# Redesigning a minibinder for a Salibacter Zn-ribbon protein

Our target was the DUF2116 family Zn-ribbon domain-containing protein from Salibacter.

Target sequence: MSERACLECGEKLRGRIDKRFCDADCRSSYHNRKHRDEDAYYRKINKKLKKNRCILNDLNDGGKTKISKLKLLQNGFNFNYFTHILRTKKGGIYFFCYDQGYIELDENMFLLVENKSED

Starting binder: QSESEREEAALLVLELFQQKGGDVGELSEEQFKDIIREAAKLGANEDEIVEVAESQLKELDDEKKKRFLSLFREVLKEMRQ

Co-folded model of the target and the binder:
């Protein structure tokens, strides 16, 4: 028979076969810690997305700005993080960090764009 | 040492950082060394690699920055053999 242990404290469990925790305190501690760890991960990812958005917004003078890949990277832009894409009918792909976006024009050149929401 | 050559070197190093996730503070020491080795093998000028690496390290704490700059010097010494 497999050994059954509390998921939080590791103590041997007694009672029903489907029991996962010693008591309500262990169950609460386990779930609180797990939620805290998940929230920290989400915040880490969102921090990268928000930084990217700020970089795009700061560099985009007037809502349509051409800029080099080098300039984006020098400002700390991280191409691994975006929220969504939009495909055009002509096969182009816009990438967005929230409401600030970009599309590749040629090798190493981008057009910065803004997706203004309606009020 | 033309401006075009400096830009090419900077782009190469920064693209290699992007391949490893784009955050230098999250790199292992070995990953950092691998980036520098690859940049040097692809012909990036040593002074340009130093300049870019320092710019990427500026937000790290002083001890980690000093350690990574030491690793950088180790790699360049290895490559001169």
């Amino acid at each position: 028979m497999s050994e059954r242990a509390c998921l939080e404290c590791g103590e041997k469990l007694r009672g029903r076969i489907d029991k996962r925790f010693c008591d309500a305190d262990c169950r609460s501690s386990y779930h609180n810690r797990k939620h805290r760890d998940e929230d920290a991960y989400y915040r880490k990812i969102n921090k990268k997305l928000k930084k990217n958005r700020c970089i795009l917004n700061d560099l985009n003078d007037g809502g349509k700005t051409k800029i080099s890949k080098l300039k984006l990277l020098q400002n700390g832009f991280n191409f691994n993080y975006f929220t969504h894409i939009l495909r055009t009918k002509k096969g182009g792909i816009y990438f967005f960090c929230y409401d600030q976006g970009y599309i590749e024009l040629d090798e190493n050149m981008f057009l910065l764009v803004e997706n203004k929401s309606e009020d | 040492q033309s401006e075009s050559e400096r830009e090419e070197a900077a782009l190469l190093v920064l693209e290699l950082f992007q391949q490893k996730g784009g955050d230098v503070g999250e790199l292992s020491e070995e990953q950092f060394k691998d980036i520098i080795r690859e940049a040097a093998k692809l012909g990036a000028n040593e002074d340009e690699i130093v300049e870019v690496a320092e710019s990427q390290l500026k937000e790290l704490d002083d001890e980690k920055k000093k350690r990574f700059l030491s690793l950088f010097r180790e790699v360049l010494k290895e490559m001169r053999q």

Every structure and binding effect here was predicted by a model, and none was measured in an experiment.

## 1. A10Q and K33R

We began with binder A10, in helix 1, which grazed target L70, and K33, in helix 2, which had no lasting contact. Between the starting design and the A10Q/K33R mutant, the better predicted binder was the mutant, which became the running best.

Q10 hydrogen-bonded to target Q74, and binder D23 gained a hydrogen bond to target N78. The longer, polar glutamine plausibly reached a partner that alanine could not, though R33, still without a steady contact, may also have contributed.

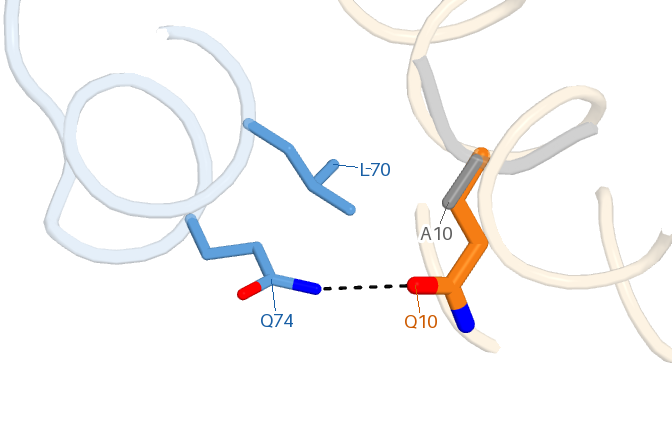
A10Q beside target L70 and Q74, with the old side chain gray, the new one orange and target residues blue. In every panel, a dashed line is a polar contact in that particular model; a bond that most other predictions lack is treated as absent in the text.

## 2. Q56Y and E59D

Binder Q56, in helix 3, brushed target L73, and loop residue E59 brushed target K51. With Q56Y and E59D in place, the binder was predicted to fall far short of the running best.

No reliable complex emerged. A bulky ring may have crowded the interface, or the shorter acid may have reached the lysine less easily.

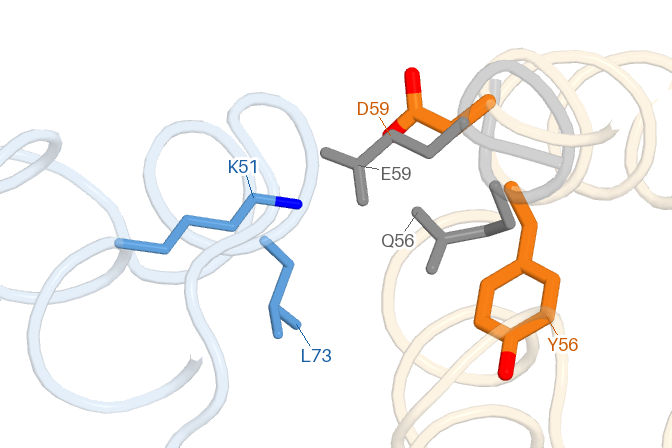
Q56Y and E59D with target K51 and L73.

## 3. E7W, Q18V and G21Q

In binder helix 1, E7 rested on target L70, while Q18 lay against L73 and hydrogen-bonded to the target backbone at F77 and F79. The backbones of Q18 and loop residue G21 bonded to target N80, and that of G21 also to N78. This mutant was predicted to bind far worse.

Its placement was uncertain. Valine cannot make glutamine's side-chain hydrogen bonds, which suggested one cause among three changes.

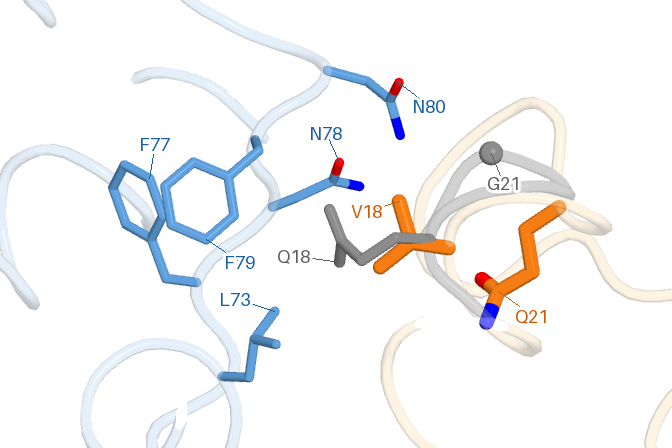
Q18V and G21Q, laid onto the earlier design's pose, with target L73 and F77 through N80.

## 4. G22H and D23N

Along the same binder loop, G22 skimmed target N78 and N80, while D23 formed a salt bridge with target K48 and a hydrogen bond with N78. What G22H and D23N produced in the model was much weaker binding.

The contacts could not be trusted, but losing either the acid's charge or glycine's backbone freedom could have unsettled the loop.

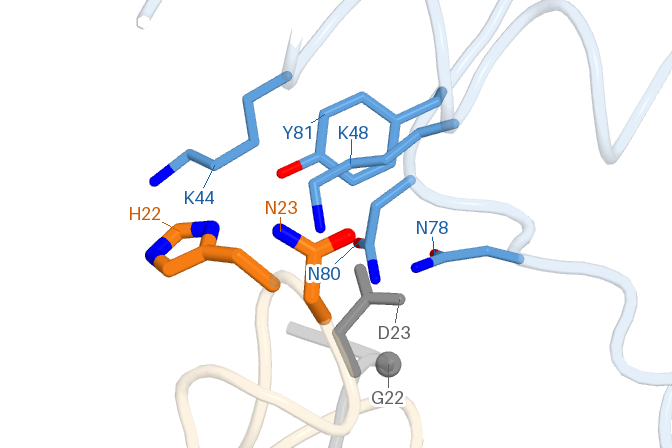
G22H and D23N, laid onto the earlier design's pose, near target K48, N78 and N80.

## 5. E15S and D23S

Here two salt bridges were involved, from binder E15 in helix 1 to target K69, and from D23 to target K48. Carrying both serines, the binder was severely impaired in predicted binding relative to the running best.

The model found no convincing arrangement. Short, neutral serines were probably poor substitutes for acids facing two lysines.

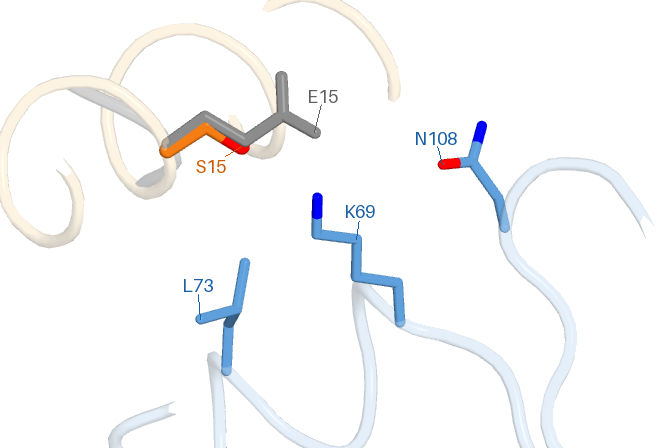
E15S with target K69, L73 and N108.

## 6. E7D and E59K

E7D shortened the binder acid lying on target L70, and E59K reversed a charge at the edge of target K51. Predicted affinity after these changes was sharply reduced.

D7 still met L70, but K59 put a positive charge beside K51, so repulsion was a likely contributor. Binder Q18 also shifted its packing from target L73 to N78, and G21 and D23 lost their hydrogen bonds to N78.

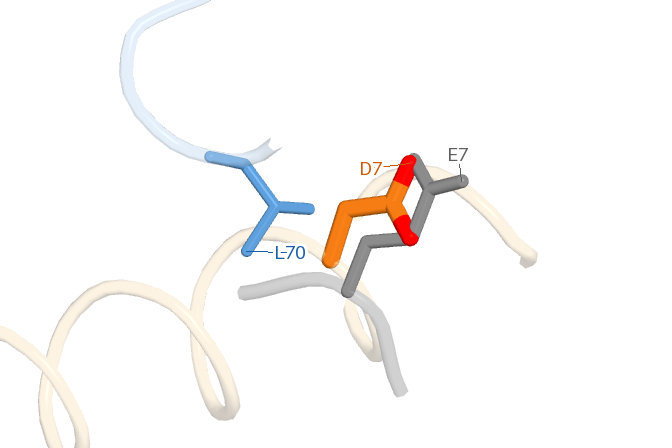
E7D beside target L70.

## 7. Q10I, L11D and Q18S

All three changes lay in binder helix 1, where Q10 bonded to target Q74, L11 nestled against K69 and L70, and Q18 held the target backbone. Of the running best and this mutant, the better predicted binder was the running best, by far.

No dependable pose was found. Putting a charge in leucine's packing site probably hurt, as might removing two hydrogen-bonding amides.

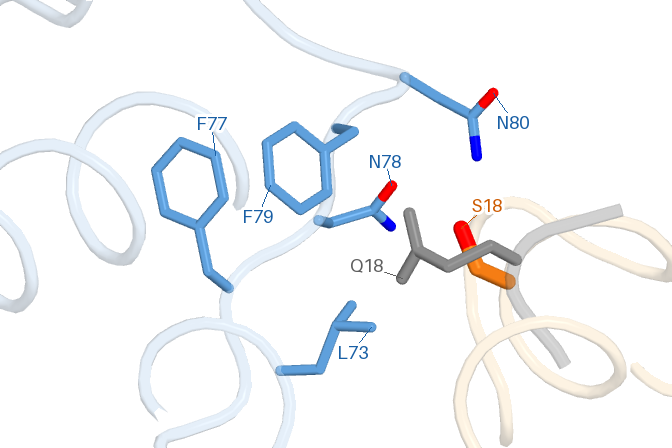
Q18S, laid onto the earlier design's pose, with target L73 and F77 through N80.

## 8. Q18L and E59Y

What about leucine for binder Q18, which bonded to the backbone of target F77 and F79, together with tyrosine for E59, near target K51? With both in place, the binder badly underperformed the running best in the prediction.

L18 leaned on target N78 and F79, Y59 grazed target N75, and binder L14 gained contact with Q74. The added packing apparently could not make up for glutamine's hydrogen bonds, though losing the acid may have mattered too.

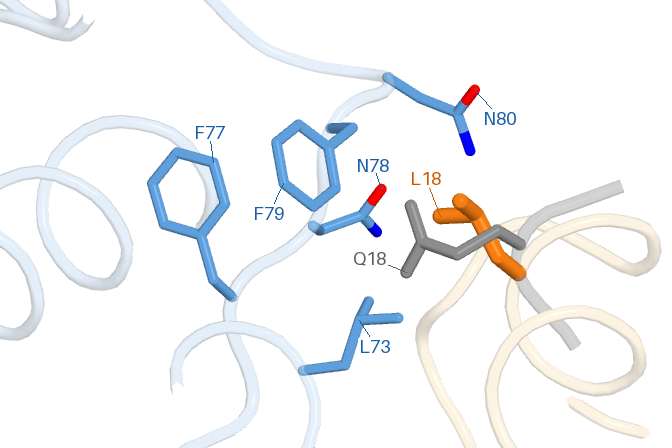
Q18L among target L73, F77, N78, F79 and N80.

## 9. E7Q and Q10W

Early in binder helix 1, E7 lay against target L70 and Q10 hydrogen-bonded to target Q74. The E7Q/Q10W mutant was computed to bind much more weakly.

Its position on the target stayed unresolved. Tryptophan may have fitted poorly beside Q74, and E7Q removed a negative charge near a lysine-rich surface.

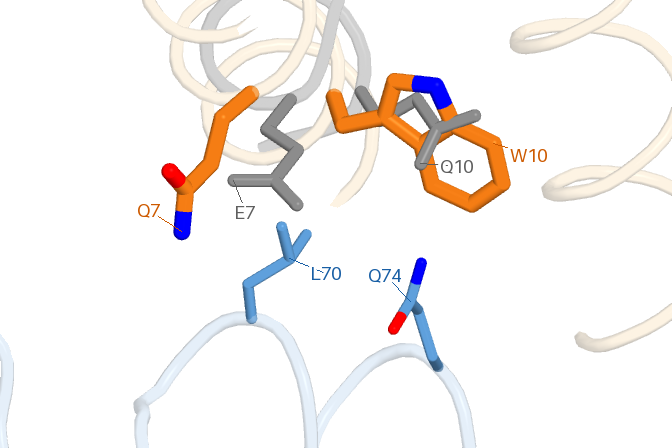
E7Q and Q10W with target L70 and Q74.

## 10. E15N and L42Q

Binder E15 formed a salt bridge with target K69, whereas L42, in helix 2, made no regular contact. What E15N and L42Q produced was tighter predicted binding, and both joined the running best.

N15 hydrogen-bonded to K69, so a neutral polar partner seemed sufficient for this lysine. The gain itself could have come from either change.

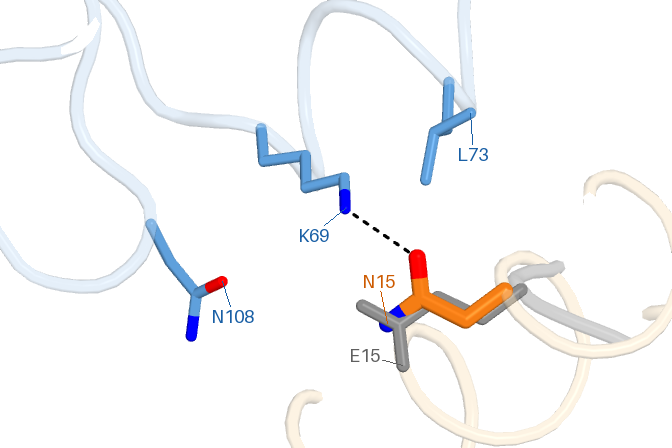
E15N with target K69, L73 and N108.

## 11. Q10M and L11H

Binder Q10 bonded to target Q74, and L11 now sat against target K69, L70 and N108. Carrying Q10M and L11H, the binder was heavily impaired in modelled binding compared with the running best.

There was no trustworthy structure to inspect. Methionine lacks glutamine's amide, and histidine is more polar than leucine, so either could have mismatched its site.

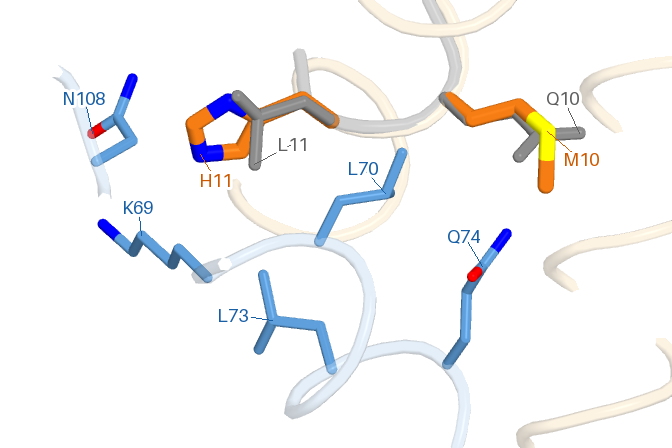
Q10M and L11H near target K69, L70, Q74 and N108.

## 12. E7Y and N15A

On the binder, E7 contacted target L70, and N15 held its hydrogen bond to target K69. Computed affinity after E7Y and N15A was greatly reduced.

The model could not place this mutant with confidence. Alanine's side chain cannot hydrogen-bond to the lysine, and tyrosine traded charge for bulk, so both were possible causes.

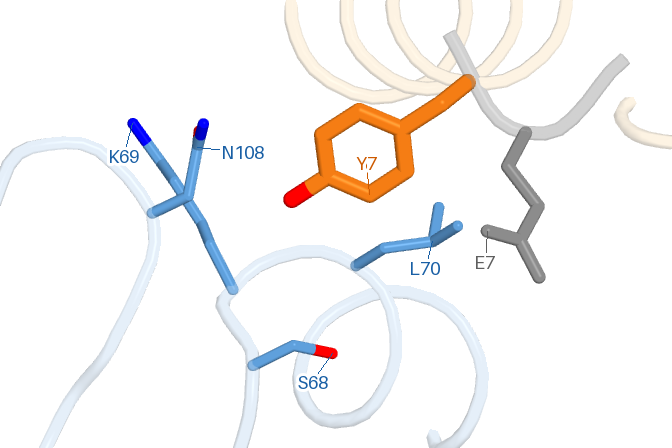
E7Y with target S68, K69, L70 and N108.

## 13. L11T and D23H

Binder L11 packed against target K69, L70 and N108, while D23 engaged target K48 and N78. Between the L11T/D23H mutant and the running best, the prediction strongly preferred the running best.

No clear binding mode appeared. Threonine presumably offered less hydrophobic surface, and histidine lacked the negative charge suited to K48.

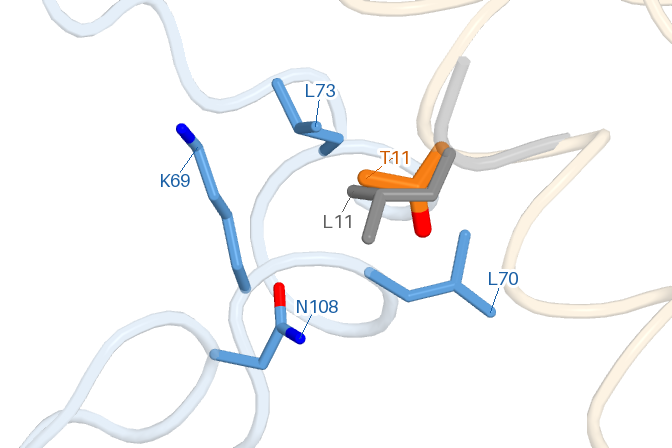
L11T among target K69, L70, L73 and N108.

## 14. A44V and K64E

Neither binder A44, in a loop, nor K64, in helix 4, touched the target consistently. With A44V and K64E in place, the binder was predicted to outperform the running best, and it took over that role.

The new residues made no lasting contacts either, so the interface did not explain the gain. One guess was that a more negative binder suited this positively charged site.

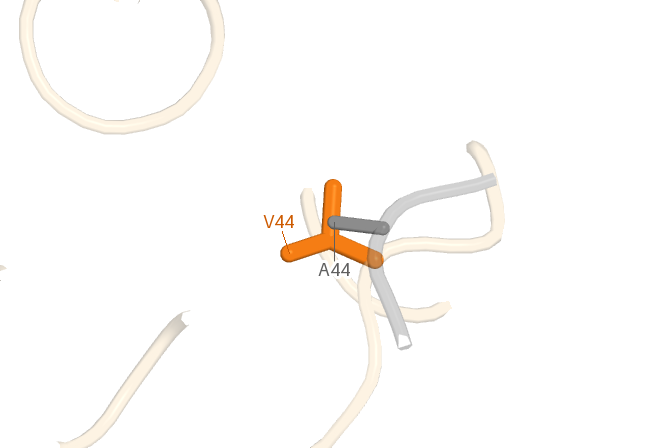
A44V, with no target residue near enough to draw.

## 15. Q1P, K20H and F32I

Binder Q1 sat at the N-terminus, K20 in helix 1 and F32 in helix 2, all without stable target contacts. This mutant was predicted to bind better and became the running best.

The new residues stayed out of the interface, but binder Q56 gained a hydrogen bond to the backbone of target L73, and E59 a salt bridge to target K51. Target N78 regained an intermittent hydrogen bond with binder D23 and lost one with the G22 backbone. A subtle adjustment of the binder's fold may have been responsible.

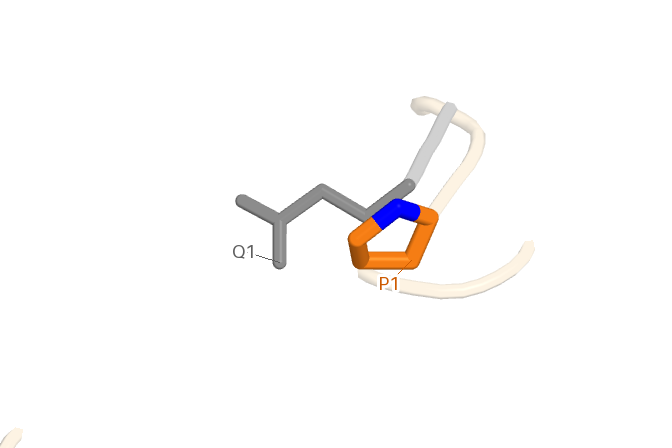
Q1P, with no target residue within drawing range.

## 16. E7V and Q18F

Binder E7 rested on target L70, and Q18 now lay against target L73 and F79 while keeping its hydrogen bonds. What E7V and Q18F produced was far weaker predicted binding.

The geometry of the complex was uncertain. Hydrophobic neighbours apparently did not guarantee a welcome for hydrophobic replacements, perhaps because the target backbone still needed a polar partner.

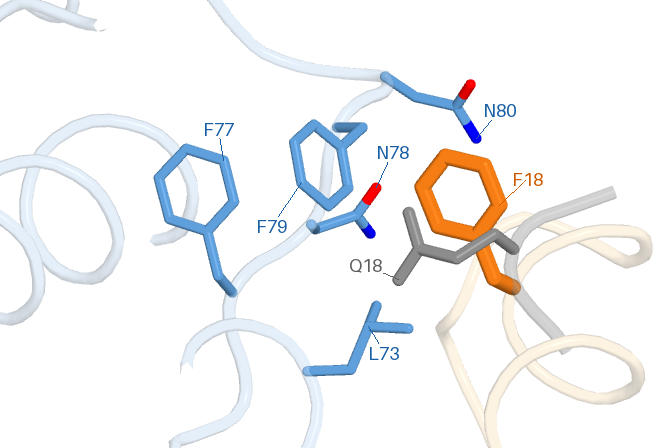
Q18F with target L73, F77, N78, F79 and N80.

## 17. Q18Y and G21N

Binder Q18 gripped the backbone of target F77 and F79, and the G21 backbone bonded to target N78 and N80. Carrying Q18Y and G21N, the binder fell far below the running best in predicted binding.

Y18 packed along target N78, F79 and N80, keeping its backbone bond to N80. N21 pressed against and hydrogen-bonded to N80, and its backbone bonded to target Y81. Gone, however, were the bonds to the F77 and F79 backbone, along with those from binder D23 to N78 and Q56 to L73. Those losses probably outweighed the new contacts.

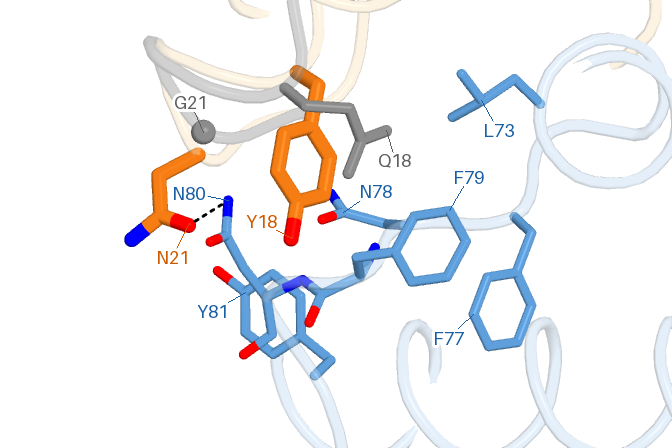
Q18Y and G21N with target L73 and F77 through Y81.

## 18. V24I and L57M

Binder V24 and L57 both sat in loops, with no persistent target contact. Predicted affinity after V24I and L57M was essentially unchanged, so the running best stood.

Neither new residue engaged the target, which may explain why these conservative changes were tolerated. Target N78 gained packing from binder Q18 and a backbone hydrogen bond from G22, without evident benefit.

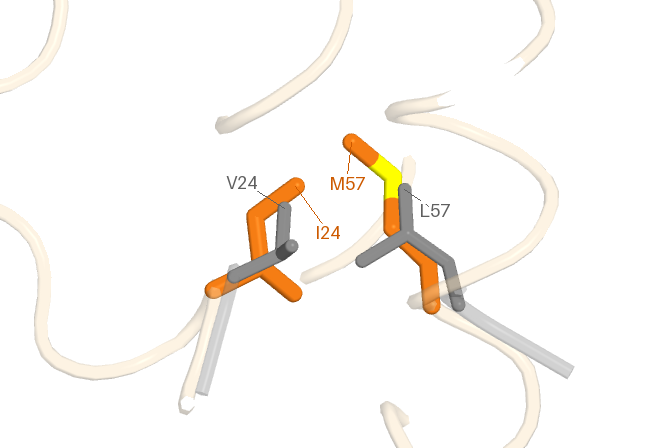
V24I and L57M, with no target residue close enough to show.

## What this target wanted

The overall best was mutant 15, predicted to bind far better than the start, with a confidently modelled interface. It carried Q1P, A10Q, E15N, K20H, F32I, K33R, L42Q, A44V and K64E.

Final binder: PSESEREEAQLLVLNLFQQHGGDVGELSEEQIRDIIREAAKQGVNEDEIVEVAESQLKELDDEEKKRFLSLFREVLKEMRQ

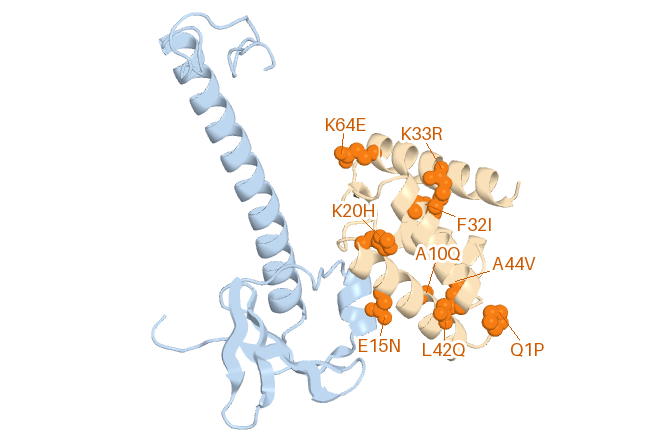
The final complex, with the target pale blue, the binder pale orange and side chains that differ from the start as orange spheres.

So what did the predictions favor? Changes always came in groups, so each preference is an inference. The most suggestive was glutamine at binder position 18, packing against target L73 and F79 while hydrogen-bonding to the F77 and F79 backbone. Every mutant replacing it fared far worse, whether the substitute was small, aliphatic or aromatic.

Along the same helix, the predictions favored E7 against target L70, leucine at 11 against K69 and L70, and amides at 10 and 15 for Q74 and K69. In the following loop, they favored glycine at 21, its backbone bonded to target N78 and N80, and an acid at 23 for K48. Further along, binder Q56 suited the backbone of target L73, and E59 suited K51. Binder L14 and E26 met target L73 and K48 respectively, but were never varied.

The predictions disfavored mutants with polar residues at binder position 11, bulky ones at 10, replaced loop glycines, or no acid facing target K48 or K51. They favored keeping this mix of leucine packing, hydrogen bonds and complementary charge, while exploring positions outside the interface as well.